# Editing a nanobody against an ACT domain-containing protein

The target was an ACT domain-containing protein from a freshwater metagenome.

Target sequence: MRSIGEAKTSYYLNLKVSDESGVLAAISNEFAKHDVSIQAVRQDGEGDAASLIIRTHEAPESRLRATVEALESMTAVREVLGVMRVEGAGA

Starting nanobody, numbered sequentially along the chain: QVQLVESGGGLVQPGGSLRLSCAASGSIGSIVLVGWYRQAPGEQRESVASMDSSGSTDYADSVKGRFTISRDNAKNTVALQMNSLKPEDTAVYYCHAFIRRGGEIYEYWGQGTQVTVSS

A model of the two together, with the target as the first chain:
């Protein structure tokens, strides 16, 4: 039986964030701590309603889950609106 | 295709200084965030310093007052001035950038440059 979290996948994250200049830096630092690489980020919406759509490169699912948990506790991330597992996107 | 190339690493005595430089090659678009990370063997990679498009900077507590990030837009380079170096600053230092291209923001990492602080 394969260990939980060893399977590689990529995530599509939708994050409601504070519209502050440092939010991308804080998020990037968190991803780096878990050795998860970001492929691309798109800002959706403006001002107080802004969200970030983040696509990750492939990583072990355990690291991806740990990253999401850390984002949920960050002040700059007001809410994790969605997490979607994306097969083959990071090939 | 953007590539980030670091230079300026090396061996230095405690209390010494080094200046790291990061040059971007290729069509780089608009820099959203640029900075430096470091990683010692067996440790997590950690942010050292960053600068956003407005020039606003942020530093790790362990380097505040000793390290200064700067950017030369004419040369598409970013630098890290490291003063009062300590053995605990020994690490591979990575240039890091978020660059806007065609409506999306892409993350880029350099290959790293070794900094060793020892007597």
């Amino acid at each position: 039986m394969r260990s939980i979290g060893e399977a590689k996948t990529s995530y599509y994250l939708n994050l409601k964030v504070s519209d502050e200049s440092g939010v991308l830096a804080a998020i990037s630092n968190e991803f780096a701590k878990h050795d998860v690489s970001i492929q691309a980020v798109r800002q959706d919406g403006e001002g107080d309603a802004a969200s970030l759509i983040i696509r990750t490169h492939e990583a072990p699912e355990s690291r991806l889950r740990a990253t999401v948990e850390a984002l949920e506790s960050m002040t700059a991330v007001r809410e994790v609106l969605g997490v979607m597992r994306v097969e083959g996107a990071g090939a | 295709q953007v590539q980030l190339v670091e230079s300026g690493g090396g061996l230095v005595q405690p209390g010494g200084s080094l200046r790291l430089s990061c040059a971007a090659s290729g069509s780089i678009g608009s820099i959203v965030l640029v900075g430096w990370y470091r990683q010692a063997p067996g440790e997590q990679r950690e942010s050292v310093a960053s600068m956003d498009s407005s020039g606003s900077t942020d530093y790790a507590d362990s380097v505040k007052g000793r390290f200064t990030i700067s950017r030369d837009n004419a040369k598409n380079t970013v630098a890290l001035q490291m003063n009062s170096l300590k053995p605990e600053d020994t690490a591979v230092y990575y240039c890091h950038a978020f660059i806007r291209r065609g409506g999306e923001i892409y993350e880029y990492w350099g290959q790293g440059t070794q900094v060793t602080v020892s007597s």

All structures and binding outcomes here were predicted by computer; none was measured experimentally.

## F98→W + E104→D + E107→M

All three edits fell in the binder's CDR3. F98 had packed against target L24, S28 and I38, E104 had formed a salt bridge with target R55, and E107 had touched target I38 and hydrogen-bonded to its backbone. Computed binding went down sharply, leaving no reliable pose. No single edit could be blamed, and the starting nanobody remained the working design.

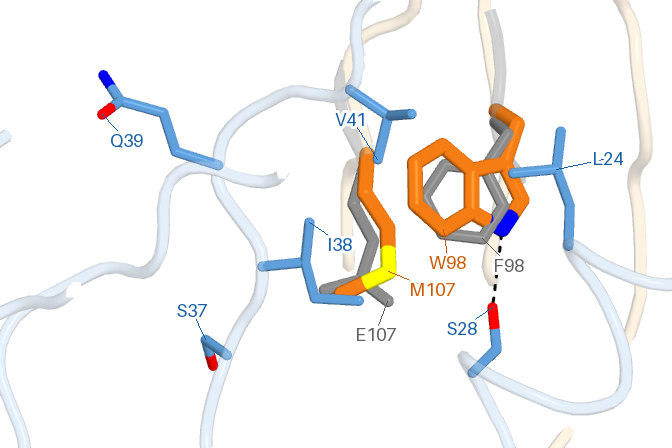
F98→W and E107→M near target L24, S28 and I38, with old side chains gray, new ones orange and target residues blue. Each close-up shows one of several predicted models, with close polar atoms joined by dashes; some don't hold up in repeat predictions, and the text doesn't count them.

## Y106→H

Y106, in CDR3, had rested on target A40. With histidine, computed binding held about level. The new ring hydrogen-bonded to the backbone of target Q39, perhaps offsetting the lost packing. The working design kept tyrosine.

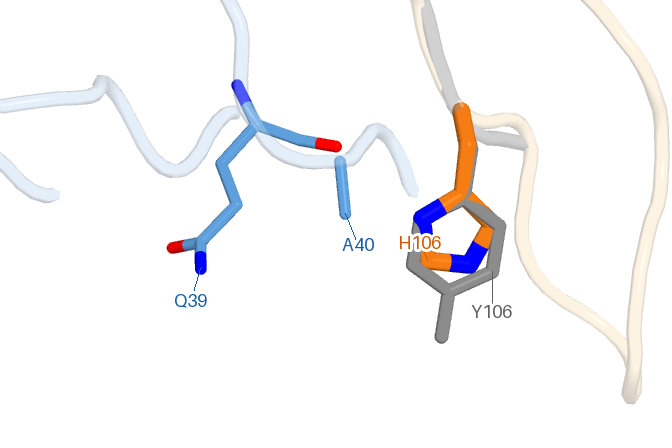
Y106→H beside target Q39 and A40.

## L33→W

The binder's L33, in CDR1, had packed against A25 on a target helix. Tryptophan sent computed binding far down, with no credible pose. Its double ring was probably too bulky so close to the helix.

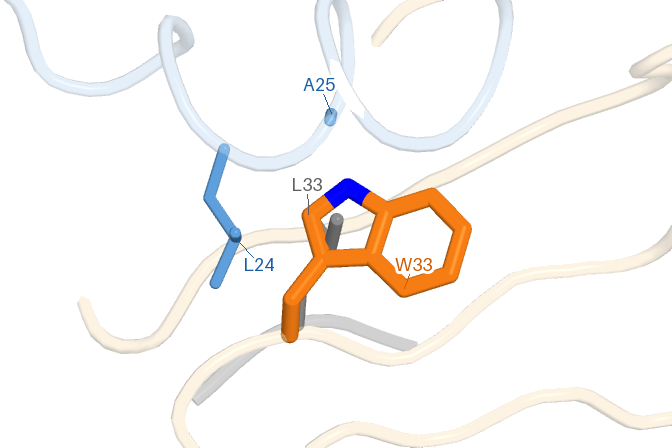
L33→W beside target L24 and A25.

## S50→E

S50, in CDR2, had only grazed target A25. Computed binding dropped steeply, and the mutant could not be placed with confidence. A light contact need not mean spare room: glutamate may have forced a long, charged side chain into a tight space.

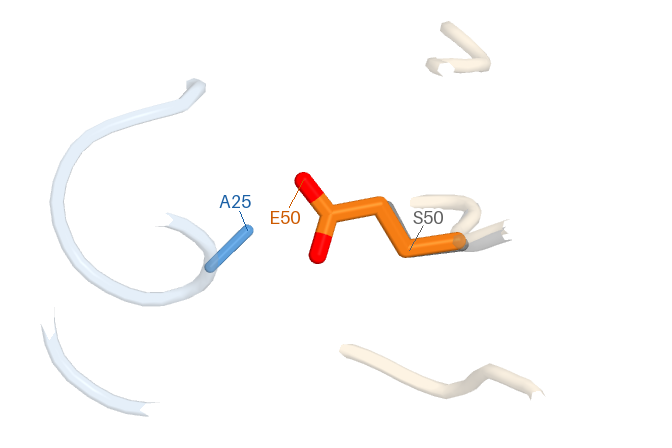
S50→E near target A25, overlaid on the working design's pose.

## H96→F

H96, at the base of CDR3, had hydrogen-bonded to target S28. This mutant showed a large fall in computed binding and no dependable pose. Phenylalanine cannot make that bond, and its larger ring may also have fitted poorly.

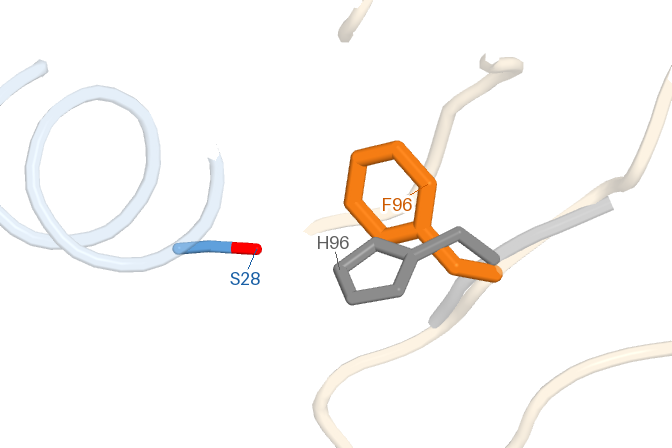
H96→F near target S28, overlaid on the working design's pose.

## F98→I + G103→K + I105→V

Within CDR3, F98 had covered target L24, S28 and I38, and G103 had brushed target R42. I105 had packed on target V41 and paired with it backbone to backbone. Computed binding went far down, and no trustworthy pose emerged. Smaller hydrophobic side chains could have left gaps, or lysine could have repelled R42.

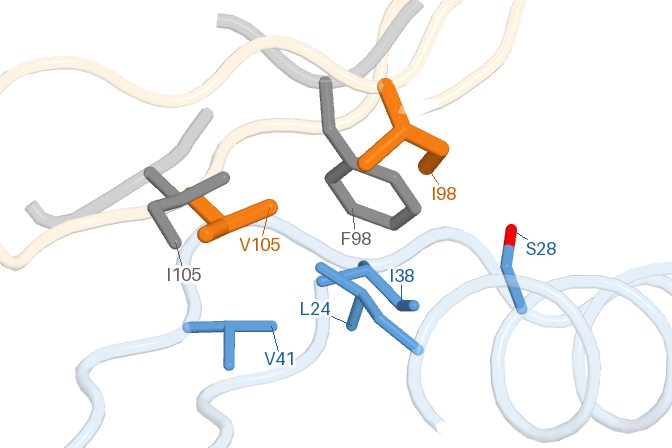
F98→I and I105→V near target L24, S28, I38 and V41.

## E104→P

The binder's E104 had supplied the salt bridge to target R55. Proline brought computed binding down heavily and left the pose uncertain. It removed the charge and may also have distorted the backbone just before binder I105 paired with the target's strand.

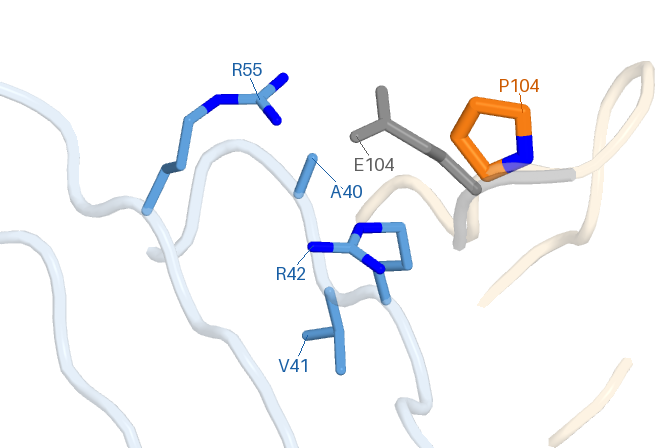
E104→P near target A40, R42 and R55, overlaid on the working design's pose.

## Y106→R

The binder's Y106 had lain against target A40. Computed binding went down with arginine, which merely skimmed target Q39. Losing the ring's packing without histidine's compensating hydrogen bond was a likely cause.

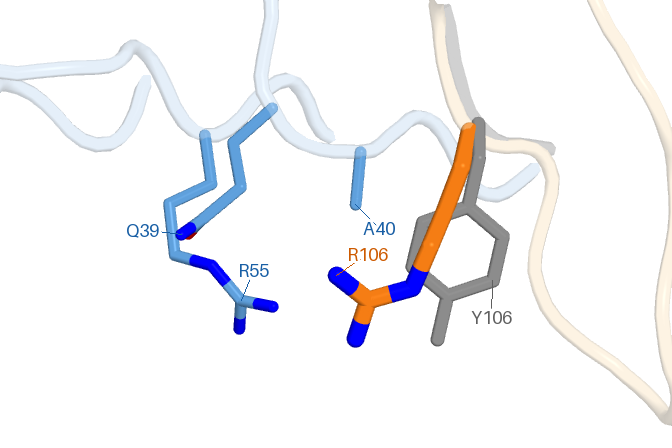
Y106→R near target Q39, A40 and R55.

## L33→Y + S50→G + E107→Y

Binder L33 had packed on target A25, which binder S50 touched lightly, while binder E107 had engaged target I38. The result was a steep decline in computed binding, without a convincing pose. Crowding at position 33 would echo the tryptophan mutant, but the edits could not be separated.

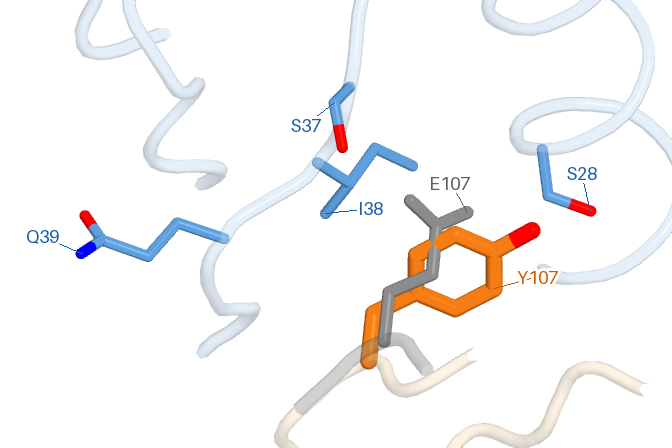
E107→Y near target S28, I38 and Q39.

## D52→I + F98→I + I105→V

D52, in CDR2, had made glancing contact with target S21. Binder F98 had packed on target L24, S28 and I38, and binder I105 on target V41. Computed binding fell a long way, and the pose was unresolved. Both mutants carrying F98→I + I105→V had now fared badly, casting suspicion on that pair without isolating either edit.

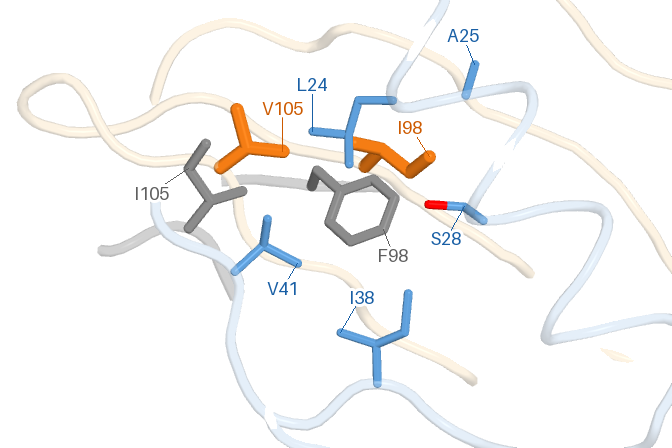
F98→I and I105→V near target L24, I38 and V41.

## D58→N

D58, in CDR2, had no lasting contact with the target. Computed binding went up, and this mutant became the working design. Asparagine made no steady contact either, so the contacts did not explain the gain, although removing a negative charge may have mattered.

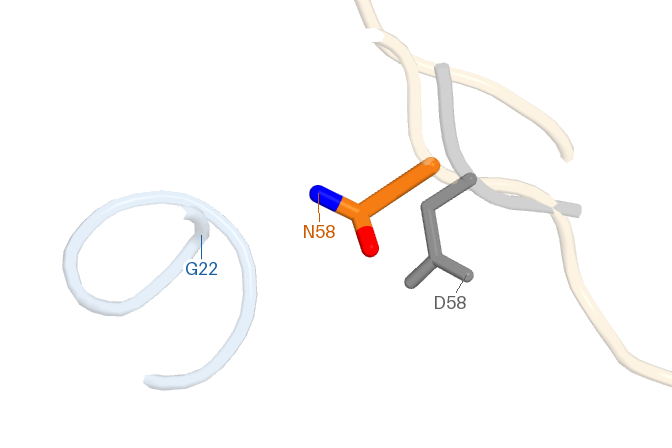
D58→N shown with target G22.

## Y106→E

The ring of binder Y106 had packed on target A40. Glutamate drove computed binding far down, and no reliable pose remained. With arginine also unfavorable and histidine tolerated, this position appeared to prefer a ring to a flexible, charged chain.

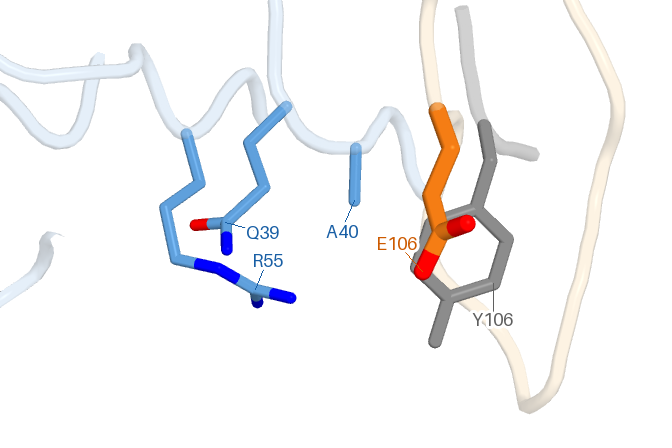
Y106→E near target Q39, A40 and R55, overlaid on the working design's pose.

## E107→F

In the working design, binder E107 had packed on target I38 and hydrogen-bonded to its backbone and to target S28. Computed binding went down. Phenylalanine still packed on I38 and gained backbone pairing with target Q39, but lost glutamate's hydrogen bonds. Binder Y37 and H96 also lost hydrogen bonds to target N29 and S28, respectively, and binder Q44 stopped packing on target K33. The ring had probably disturbed a polar network.

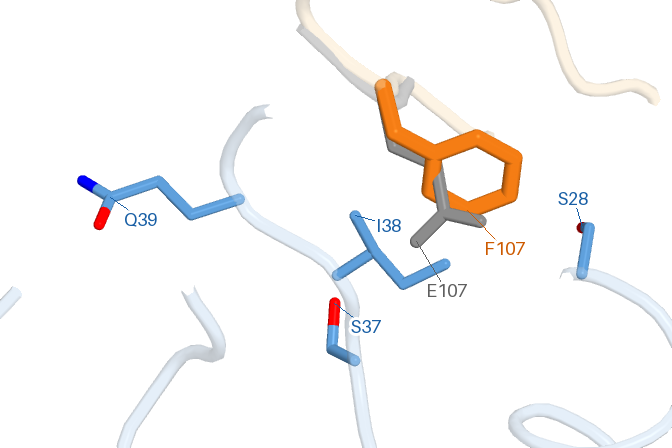
E107→F near target S28, I38 and Q39.

## F98→Y

Binder F98 had sat against target L24, S28 and I38. Adding a hydroxyl lowered computed binding greatly. Tyrosine kept the packing and even hydrogen-bonded to S28, so the contacts alone did not account for the drop. Burying a polar group beside hydrophobic residues may have cost more than the bond returned.

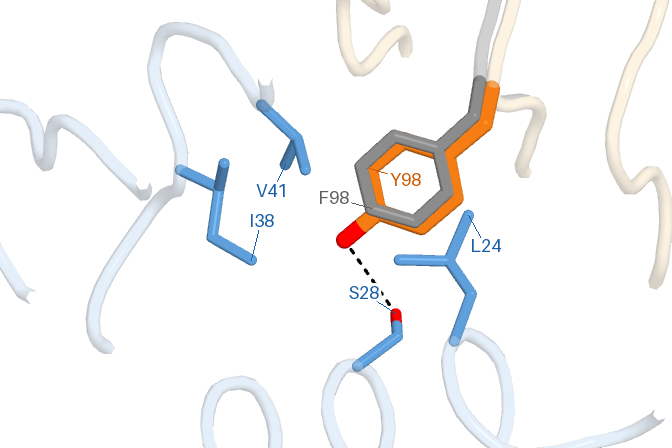
F98→Y among target L24, S28, I38 and V41.

## E107→Q

Binder E107 had hydrogen-bonded to target S28 and the I38 backbone while packing on I38. Computed binding rose, and the edit joined D58→N in the working design. Glutamine kept its hold on I38, although the S28 bond disappeared and binder W109 no longer packed on target A32. A neutral amide plausibly preserved hydrogen bonding while avoiding the cost of burying a charge.

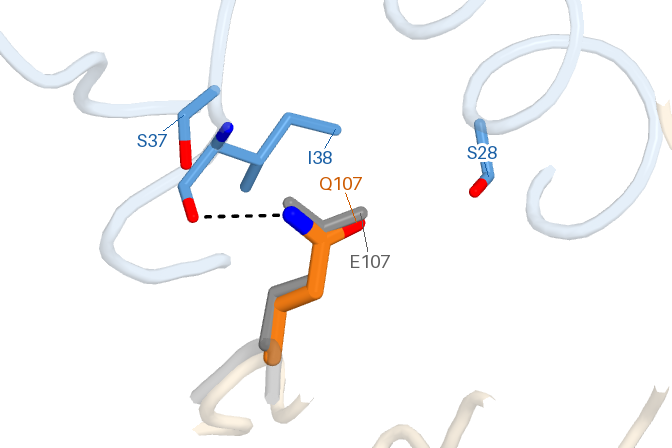
E107→Q near target S28, S37 and I38.

## F98→R

Binder F98 had occupied the patch formed by target L24, S28 and I38. With arginine, computed binding plunged and no pose was credible. As with tyrosine, a polar group seemed ill suited to this largely hydrophobic spot.

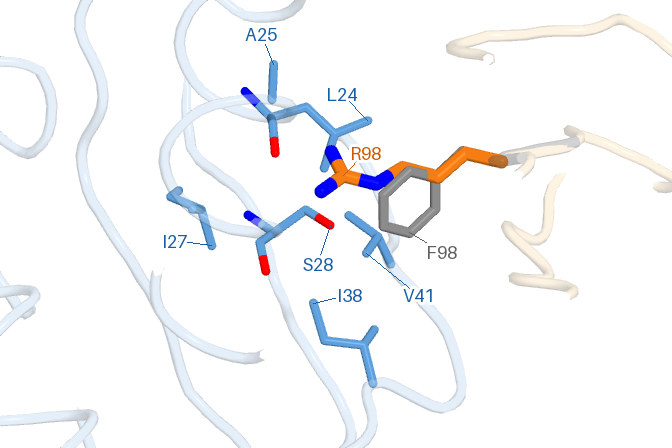
F98→R near target L24, S28, I38 and V41, overlaid on the working design's pose.

## I28→V + R101→S + I105→M

Neither I28 in CDR1 nor R101 in CDR3 had touched the target consistently; binder I105 had packed and paired with target V41. Computed binding went up, and all three edits entered the working design.

V28 and S101 likewise made no steady contact, while M105 kept the packing and backbone pairing. Binder F98 shifted its packing from target S28 to V41, Q107 gained backbone pairing with target Q39, and W109 regained target A32. Binder Y37 lost its hydrogen bond to target S28. CDR3 may have settled better along the target's strand, but no edit could be credited individually.

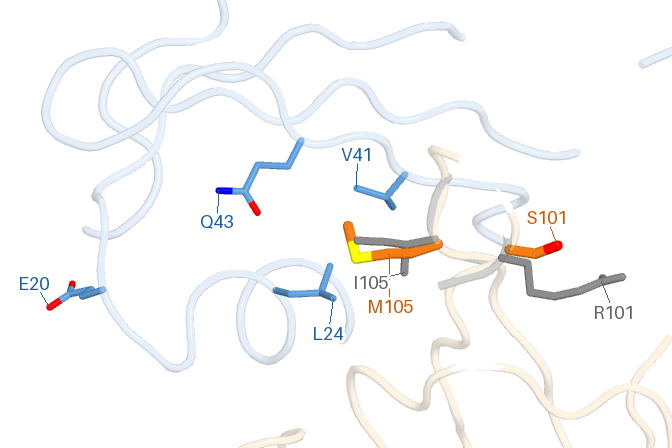
I105→M and R101→S shown with target E20, L24, V41 and Q43.

## S101→E + M105→L + Q107→E

Binder S101 had no regular target contact, M105 had engaged target V41, and Q107 had held target I38 and Q39. Computed binding went down drastically, with no dependable pose. The mutant reversed the favorable glutamine edit, added another negative charge and put a branched side chain at 105; any of these could have contributed.

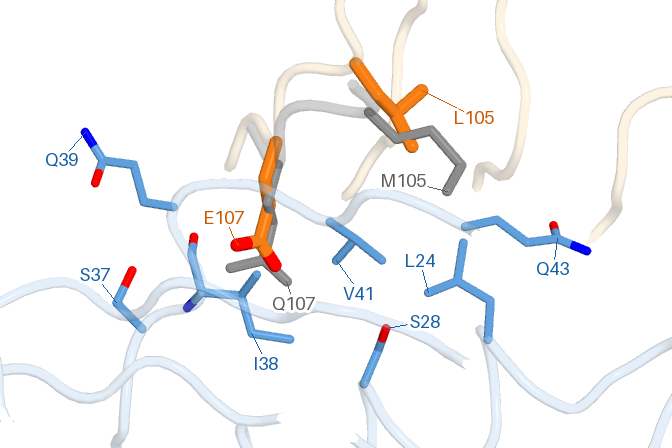
M105→L and Q107→E near target I38, Q39 and V41, overlaid on the working design's pose.

## G103→K + E104→D + Y106→K

Binder G103 had grazed target R42, E104 had bridged to target R55, and both E104 and Y106 had packed on target A40. Computed binding declined. D104 kept the A40 contact but switched its salt bridge to R42. K103 only brushed target V41 and R42, K106 only brushed target Q39 and A40, and binder Q107 lost its backbone pairing with Q39. Losing the ring at 106 fitted the earlier pattern, though its share was unknown.

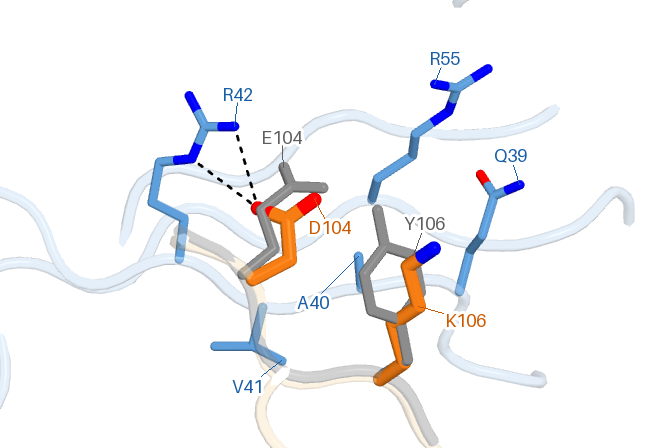
E104→D and Y106→K near target Q39, A40, R42 and R55.

## What this target wants from a binder

The best design carried I28→V + D58→N + R101→S + I105→M + E107→Q. Its computed binding was far above the starting nanobody's, and its interface was predicted with confidence.

Final sequence: QVQLVESGGGLVQPGGSLRLSCAASGSVGSIVLVGWYRQAPGEQRESVASMDSSGSTNYADSVKGRFTISRDNAKNTVALQMNSLKPEDTAVYYCHAFIRSGGEMYQYWGQGTQVTVSS

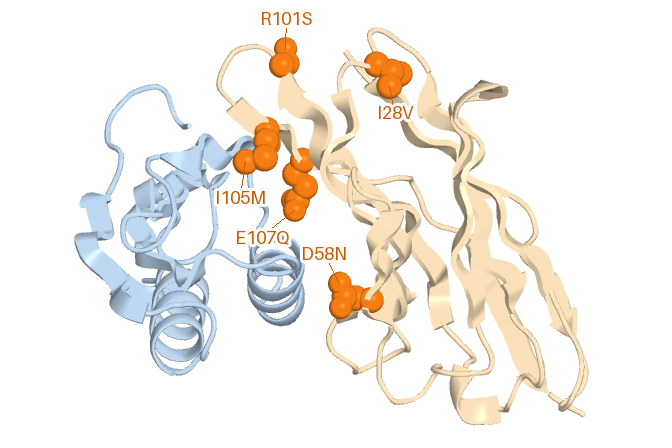
The final complex, with the target pale blue, the binder pale orange and side chains that differ from the start as orange spheres.

The predictions favored a CDR3 running along the target's strand, with binder M105 and Q107 pairing backbone to backbone with target V41 and Q39. Around that pairing, they favored phenylalanine at binder 98 against target L24, I38 and V41, glutamate at 104 reaching target R55, and tyrosine or histidine at 106. Neutral, polar glutamine suited 107, beside target I38. Methionine at 105 packed on V41, though it was never tested alone.

On the helical side, binder L33 packed on target L24 and A25. Framework residues Y37, Q44, S47 and W109 covered target N29, A32 and K33 and were never varied. Away from the contacts, asparagine was preferred to aspartate at binder 58.

The predictions argued against tryptophan at binder 33, glutamate at 50, phenylalanine at 96 or 107, polar or charged replacements at 98, proline at 104 and charged chains at 106.